The starting design is a nanobody that sits against a CheY-like receiver domain from Algoriphagus, mainly through its CDR2 and CDR3 loops. All structures and binding effects here are predicted by computation, not measured in a laboratory.

Target: MQILLIEDDLLEQARFSQTLALLHFEIIIIHAEDGQEALDILTTAKTLPNLILLDLNMPRLNGIEFLKKIRTMPNLKLIPVVVFSTSTNLSDINSCYELGIASFIQKPFDHKLYKETVKSLINYWSIRTLHTITPK

Starting nanobody: QVQLVESGGGLVQPGGSLRLSCAASGFTFSDARMNWYRQVPGQGLEWVTSIYLSGITYYADSVKGRFTVSRDNPKSTVSLQMNSLKPEDTGVYYCMAKDIFIINLYHWGQGTQVTVSS

Computed backbone of the complex, before any changes:
């Protein structure tokens, strides 16, 4: 399974990567520091990610603008997006769901809960990807 | 084997202009987002501008309208045109390349000094 992680904070990126390693998951991570880099990846990559993990707290092309862009692109609009953010802003949550995100997950501060959250996220999407992918 | 070499720094009066250049070798330049950072005396490292694979550019608020970044993929160079320079722009300017496909792959130059003083 290949995940595109969109995260501008390098410490948060390292935290996610280290957590996957501790859980012994065979996950390929591609990292974008903002929405514009994510678009560059998605439009030039030979293979598309199975899942996009999106942080909303980005200083440039923000998460909502990024979502709007990929929802207009036929080959990208069906890639599931999970928002993984510290934000609890109800307006942001509602806007993301209106743009067709699969889930909004609040990023836990507690390290044990963070690890459990990542484990659940990967286990769910690994099973769902196997059941929802149709050969084309 | 990977190298980023900045050039074009120097002393300039307020209101003047400088053009910085960064020559890259040893990696796939066309797969990298290219960036300029600066170390201003008494402050931490500050992001100045980025130029993406698509050619789209972003600038820090402090330099918008005065600075222009460009890239030349065939020559593996990125340039920074700095106009209307202010004393606050004084610092060491670094070129940085981030590979968009290989996680945690960053390349930094050694920096070039820009001094804006009357």
């Amino acid at each position: 399974m290949q995940i595109l992680l969109i995260e501008d904070d390098l410490l948060e990126q390292a935290r996610f990567s280290q957590t996957l390693a501790l859980l012994h998951f065979e996950i390929i991570i591609i990292h974008a520091e903002d929405g514009q880099e994510a678009l560059d990846i998605l439009t030039t990559a030979k293979t598309l990610p199975n899942l996009i993990l999106l942080d909303l707290n980005m200083p440039r092309l923000n998460g909502i603008e990024f979502l709007k862009k990929i929802r207009t692109m036929p080959n990208l609009k069906l890639i599931p997006v999970v928002v993984f953010s510290t934000s609890t802003n109800l307006s942001d949550i509602n806007s993301c769901y209106e743009l067709g995100i699969a889930s909004f997950i609040q990023k836990p501060f507690d390290h044990k809960l963070y690890k459990e959250t990542v484990k659940s996220l990967i286990n769910y999407w690994s099973i769902r990807t196997l059941h929802t992918i149709t050969p084309k | 084997q990977v190298q980023l070499v900045e050039s074009g720094g120097g002393l300039v009066q307020p209101g003047g202009s400088l053009r910085l250049s960064c020559a890259a070798s040893g990696f796939t330049f066309s797969d990298a987002r290219m960036n300029w950072y600066r170390q201003v005396p008494g402050q931490g490292l500050e992001w100045v501008t980025s130029i993406y694979l698509s050619g789209i550019t972003y600038y820090a608020d402090s330099v918008k309208g005065r600075f222009t970044v460009s890239r030349d993929n065939p020559k593996s160079t990125v340039s920074l045109q700095m106009n209307s320079l202010k004393p606050e722009d004084t610092g060491v300017y670094y070129c940085m390349a981030k590979d968009i496909f290989i996680i945690n792959l960053y390349h930094w130059g050694q920096g070039t000094q820009v001094t804006v003083s009357s």

Numbering runs sequentially along each chain, without an antibody scheme. The binder's Arg33 and Lys98 form salt bridges on an acidic patch made by the target's Glu33 and Glu37. CDR2 covers the target's Asp34, Gln36, Asp40 and Arg60, while CDR3 lays hydrophobic side chains along the helix bearing Asp40 and against a neighbouring strand. Each round alters the best design so far, called the reference.

Problem 1. Are Phe101 to Val and Ile103 to Glu, both in CDR3, predicted to hurt binding?

Solution. Yes, they are predicted to hurt it. Phe101 rests against the target's Thr44 and Ala45, whereas the shorter Val finds no lasting partner. Ile103 touches the target's Gln13, Ile29 and His31, but Glu keeps only His31. The binder's Lys98 also trades its hydrogen bond to the His31 backbone for a salt bridge with the target's Glu33. Lost hydrophobic contact probably matters at either site or both, and neither substitution is kept.

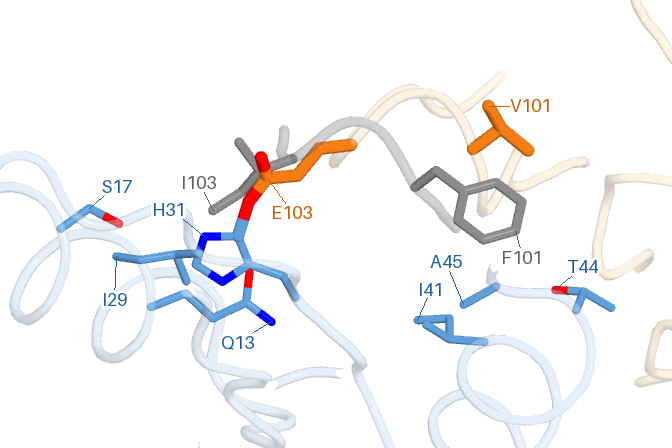
Phe101 to Val and Ile103 to Glu, with old side chains gray, new ones orange, and target residues including Ile29, His31 and Thr44 blue. Each close-up shows one of several predicted models, with close polar atoms joined by dashes; the text counts only contacts that most of the models share.

Problem 2. Assume Tyr52 to Gln in CDR2 and Phe101 to His were introduced. Is binding predicted to drop?

Solution. Yes, it is predicted to drop sharply, and the binder cannot be placed reliably. Tyr52 normally hydrogen-bonds to the target's Asp34 and Arg60 and lies against Gln36 and Glu37. Both replacements are smaller and more polar, so lost ring surface is a plausible cause, though their effects cannot be separated. The reference stands.

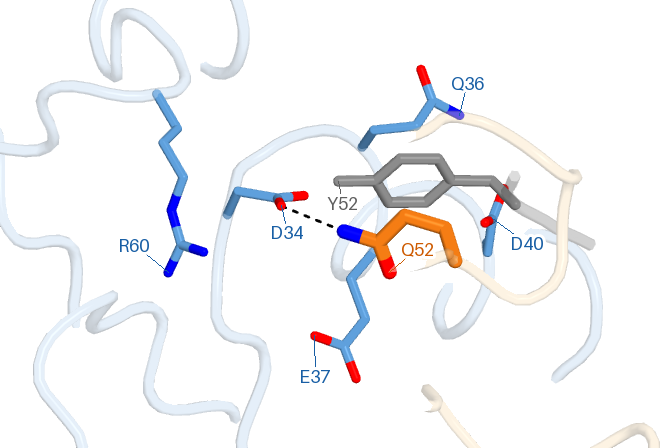
Tyr52 to Gln, with the target's Asp34, Gln36, Glu37 and Arg60.

Problem 3. Predict the effect of Leu53 to Val and Ile56 to Tyr, both in CDR2, on complex formation.

Solution. Complex formation is predicted to be favoured. Val53 retains leucine's contact and backbone hydrogen bond with the target's Asp40, and Tyr56 lies against the target's Gln36 as isoleucine does. The gain appears next door, where the binder's Ser54 now hydrogen-bonds to Gln36 and Asp40. The pair may let the loop settle more closely, and it joins the reference.

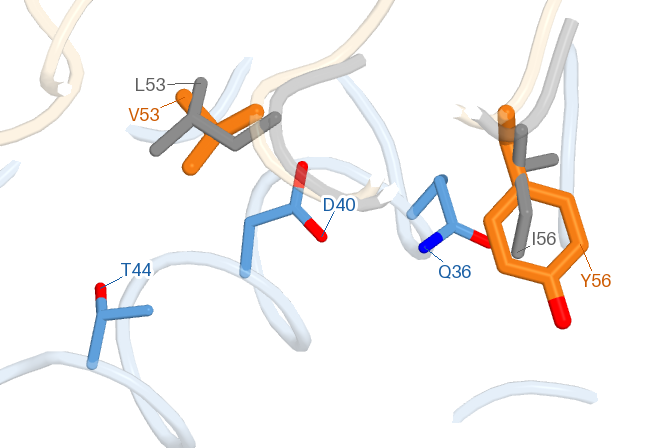
Leu53 to Val and Ile56 to Tyr, with the target's Gln36 and Asp40.

Problem 4. Are Val53 to His and, in CDR3, Ile100 to Val expected to hurt binding?

Solution. Yes, severely, and no dependable complex is predicted. Histidine may crowd the target's Asp40, while valine trims a side chain that spans the target's Glu37, Asp40 and Ile41. Either could be responsible, and both are dropped.

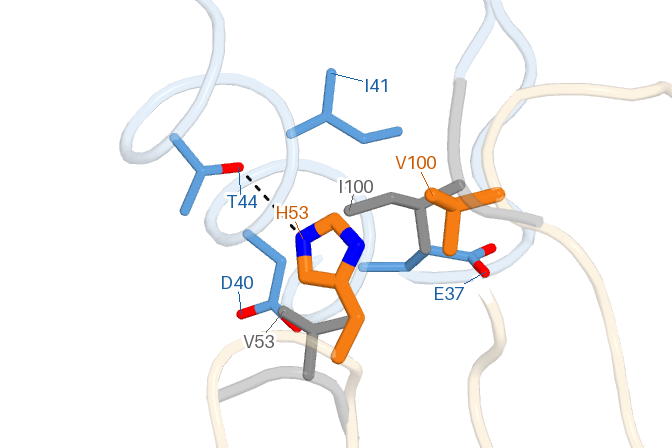
Val53 to His and Ile100 to Val, with the target's Glu37, Asp40 and Ile41.

Problem 5. Suppose Ser54 to Arg were introduced in CDR2. Is binding predicted to fall?

Solution. Yes, it is predicted to fall. Serine hydrogen-bonds to the target's Gln36 and Asp40, but arginine merely leans on Asp40, forming no salt bridge despite the opposite charge. Giving up hydrogen bonds without replacement likely explains the loss, so Ser54 stays.

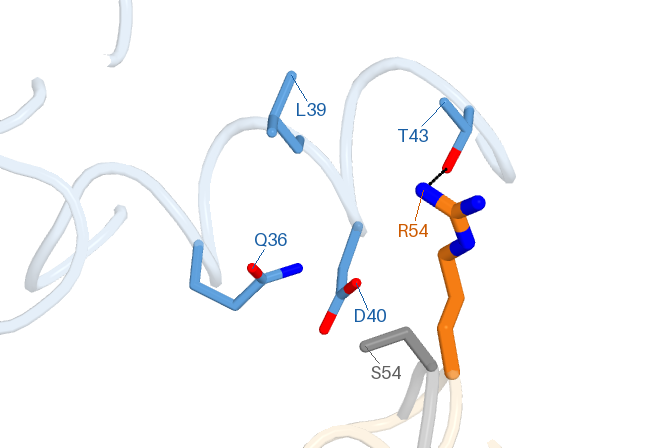
Ser54 to Arg, with the target's Gln36, Asp40 and Thr43.

Problem 6. Predict how Ser54 to Thr affects complex formation.

Solution. Complex formation is predicted to be disfavoured. Threonine keeps the hydrogen bond to the target's Asp40 and presses against that residue, but loses the bond to Gln36 and gains no other. The extra methyl group apparently does not compensate, and the reference is unchanged.

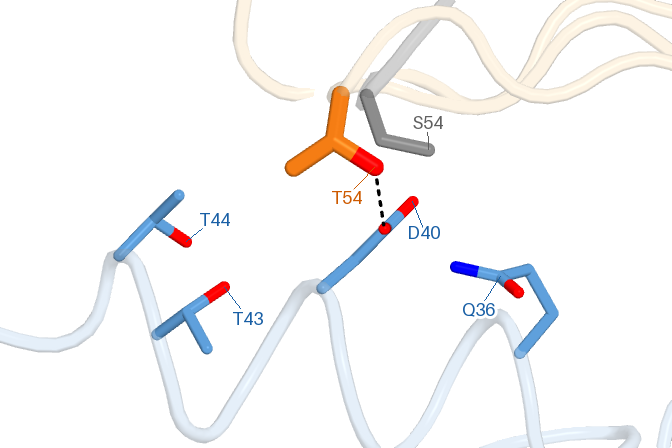
Ser54 to Thr, with the target's Gln36 and Asp40.

Problem 7. Do Val53 to Phe and Phe101 to Ala hurt predicted binding?

Solution. Yes, predicted binding suffers greatly, leaving the binder's position uncertain. Alanine removes the ring that, in this reference, covers the target's Ile41, Thr44 and Ala45. A ring at position 53 may also be too bulky beside the target's Asp40. The pair is discarded.

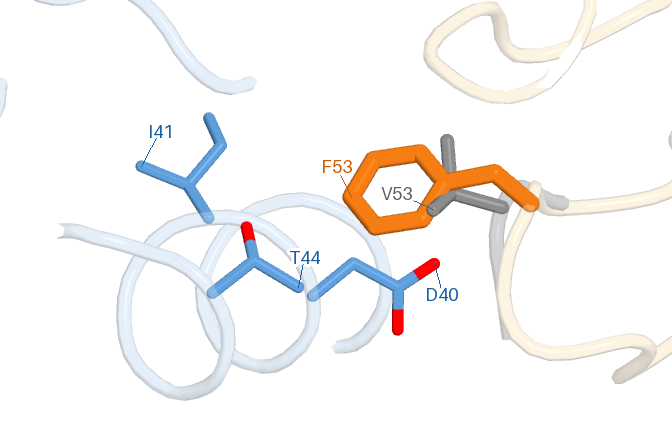
Val53 to Phe, with the target's Asp40, Ile41 and Thr44.

Problem 8. Assume Arg33 to Tyr in CDR1 and Ile100 to His were introduced. Is binding predicted to weaken?

Solution. Yes, it is predicted to weaken drastically, with no trustworthy arrangement of the chains. Tyrosine lacks the charge behind arginine's salt bridges to the target's Glu33 and Glu37, and histidine puts a polar ring where isoleucine meets the target's Ile41. Both could contribute, and neither is retained.

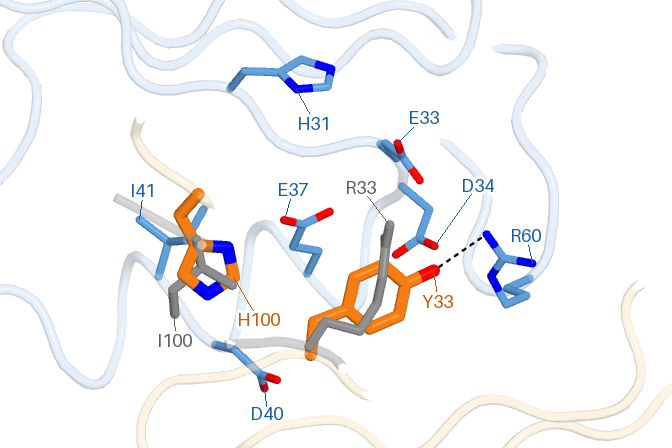
Arg33 to Tyr and Ile100 to His, with the target's Glu33, Glu37 and Ile41.

Problem 9. Predict the outcome of Val53 to Met and Phe101 to Val for complex formation.

Solution. Complex formation is predicted to be strongly disfavoured, and the binder has no well-defined placement. Val101 loses its target contacts in round 1, yet that design still docks. This hints that the long methionine fits poorly by the target's Asp40, although the designs differ elsewhere too. The reference holds.

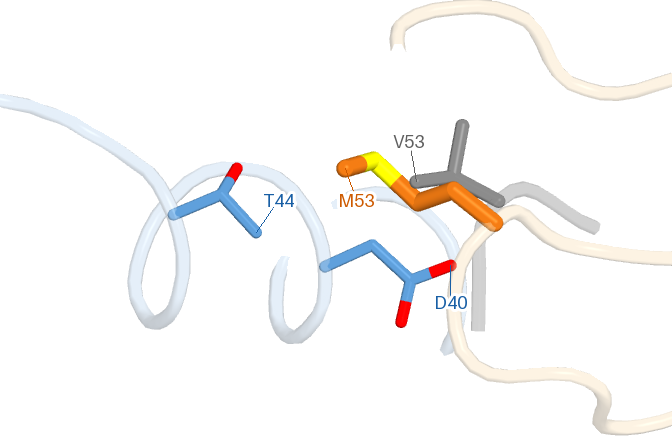
Val53 to Met, with the target's Asp40 and Thr44.

Problem 10. Is Tyr58 to Arg, in CDR2, predicted to hurt binding?

Solution. No, it is predicted to help, and Arg58 enters the reference. Tyrosine lies against the target's Gln36 and Arg60. Arginine gives up Gln36 but stays alongside Arg60 and hydrogen-bonds to its backbone. That bond may outweigh both the closeness of like charges and the loss of the hydrogen bond from the binder's Tyr52 to Arg60.

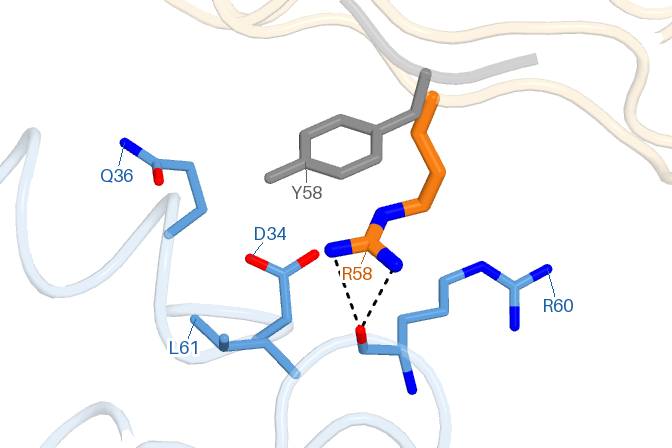
Tyr58 to Arg, with the target's Gln36 and Arg60.

Problem 11. Suppose Arg58 to Glu and Phe101 to Ile were introduced. Is binding predicted to decline?

Solution. Yes, a steep decline is predicted, with no credible binding position. Glutamate might seem a natural partner for the target's Arg60, but it cannot donate arginine's hydrogen bond and may be repelled by the target's Asp34. Isoleucine meanwhile lacks phenylalanine's broad ring. The blame cannot be divided, and both are set aside.

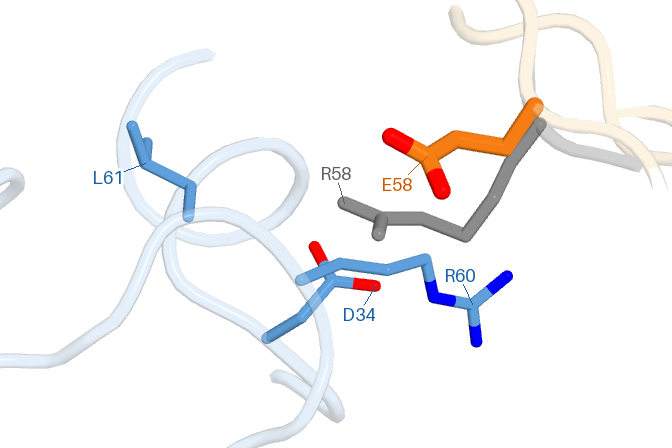
Arg58 to Glu, with the target's Asp34, Arg60 and Leu61.

Problem 12. Predict what Phe101 to Tyr does to complex formation.

Solution. Complex formation is predicted to be disfavoured. Tyrosine hydrogen-bonds to the target's Thr44 but forfeits phenylalanine's snug fit against Ile41, Thr44 and Ala45. This isolated substitution suggests that nonpolar contact is worth more here than a hydrogen bond. Phe101 remains.

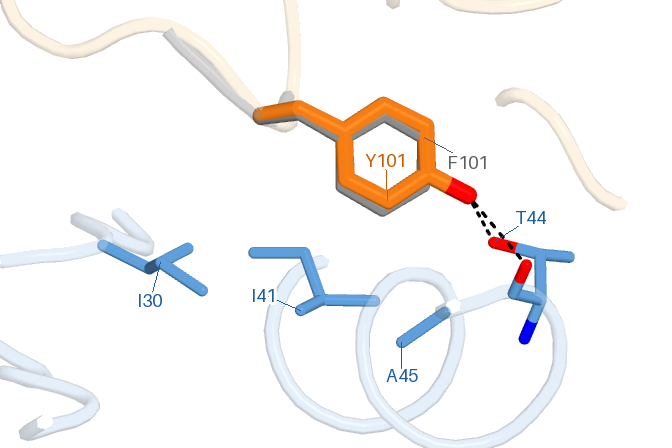
Phe101 to Tyr, with the target's Ile41, Thr44 and Ala45.

Problem 13. Are Arg33 to Ser and Ile100 to Val expected to harm binding?

Solution. Yes, heavy harm is predicted, and the complex cannot be modelled with confidence. Short, neutral serine cannot form salt bridges to the target's Glu33 and Glu37, and valine offers less surface to the target's Ile41. Neither is tested alone, so the cause stays open, and the reference is kept.

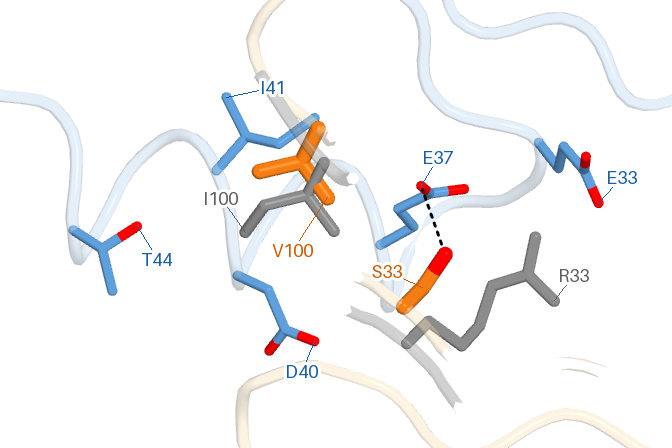
Arg33 to Ser and Ile100 to Val, with the target's Glu33, Glu37 and Ile41.

Problem 14. Assume Val53 to Glu were introduced. Is binding predicted to drop?

Solution. Yes, this substitution alone brings a large predicted drop and leaves the docking unresolved. Valine sits directly against the target's Asp40, with Glu37 nearby, so a negative charge here is probably repelled. Val53 stays.

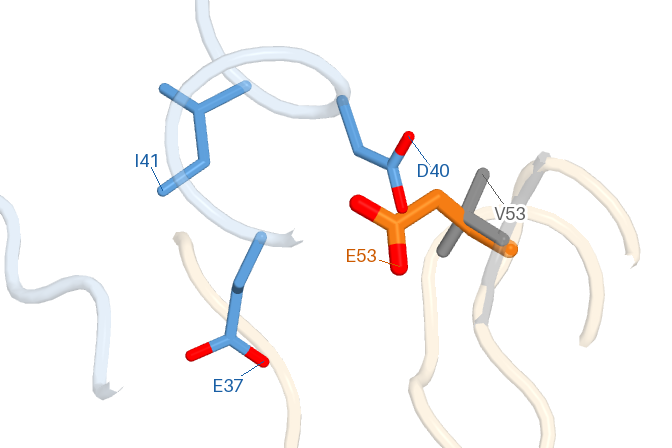
Val53 to Glu, laid onto the earlier design's pose, with the target's Glu37, Asp40 and Ile41.

Problem 15. Predict the effect of Ser54 to Gln and Ile103 to Phe on complex formation.

Solution. Complex formation is predicted to be favoured, and both are kept. Gln54 still hydrogen-bonds to the target's Asp40, replaces the bond to Gln36 with one to Thr43, and rests against Asp40 and Thr44. Phe103 preserves isoleucine's contacts with the target's Gln13, Ile29 and His31 and extends to Ser17. Longer reach plausibly helps at both sites, but neither can claim the gain alone.

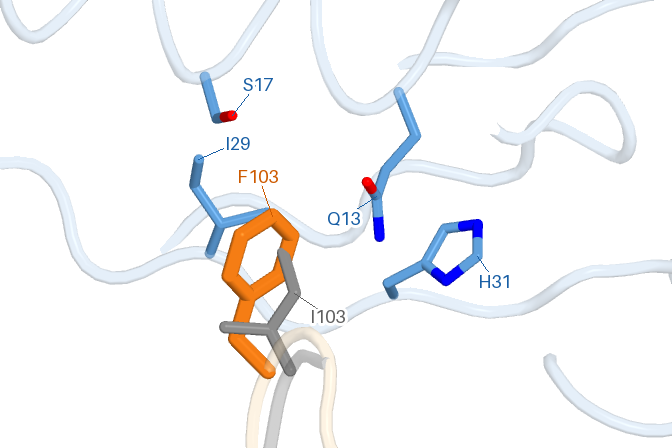
Ile103 to Phe, with the target's Gln13, Ser17, Ile29 and His31.

This is the best design overall, predicted to bind far better than the start and with a confidently modelled interface. It carries Val53, Gln54, Tyr56, Arg58 and Phe103.

Final nanobody: QVQLVESGGGLVQPGGSLRLSCAASGFTFSDARMNWYRQVPGQGLEWVTSIYVQGYTRYADSVKGRFTVSRDNPKSTVSLQMNSLKPEDTGVYYCMAKDIFIFNLYHWGQGTQVTVSS

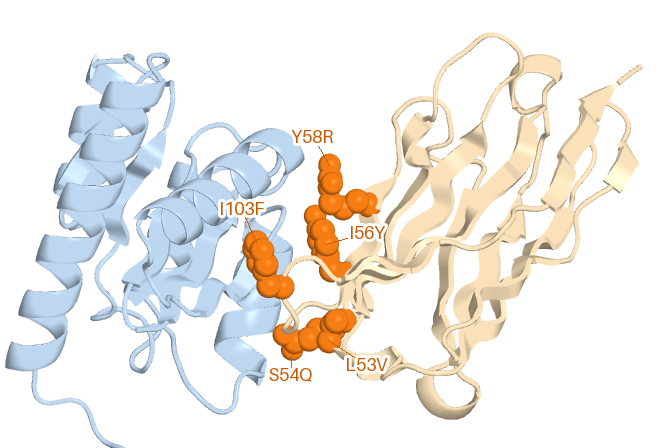
The whole final complex, with the target pale blue, the binder pale orange and side chains that differ from the start as orange spheres.

Against this target, the predictions favour positive charge at binder positions 33 and 98, facing the target's Glu33 and Glu37, with the binder's Tyr106 hydrogen-bonding to Glu33. In CDR3 they favour hydrophobic side chains: Ile100 on the target's Ile41, Phe101 across Ile41, Thr44 and Ala45, and Phe103 over Ile29 and His31.

In CDR2 they favour tyrosines at 52 and 56 around the target's Gln36, a compact nonpolar residue at 53 against Asp40, and a neutral side chain at 54 that hydrogen-bonds to Asp40 and a neighbour. Arginine suits position 58, although its bond to the target's Arg60 backbone is absent from the final model, where the residues simply lie together.

The clearest things to avoid are an acid at 53, a hydroxyl on the ring at 101, and Arg or Thr at 54. Paired substitutions also argue, less firmly, against rings or methionine at 53, smaller residues at 101, acids at 58 or 103, and replacing Arg33, Tyr52 or Ile100.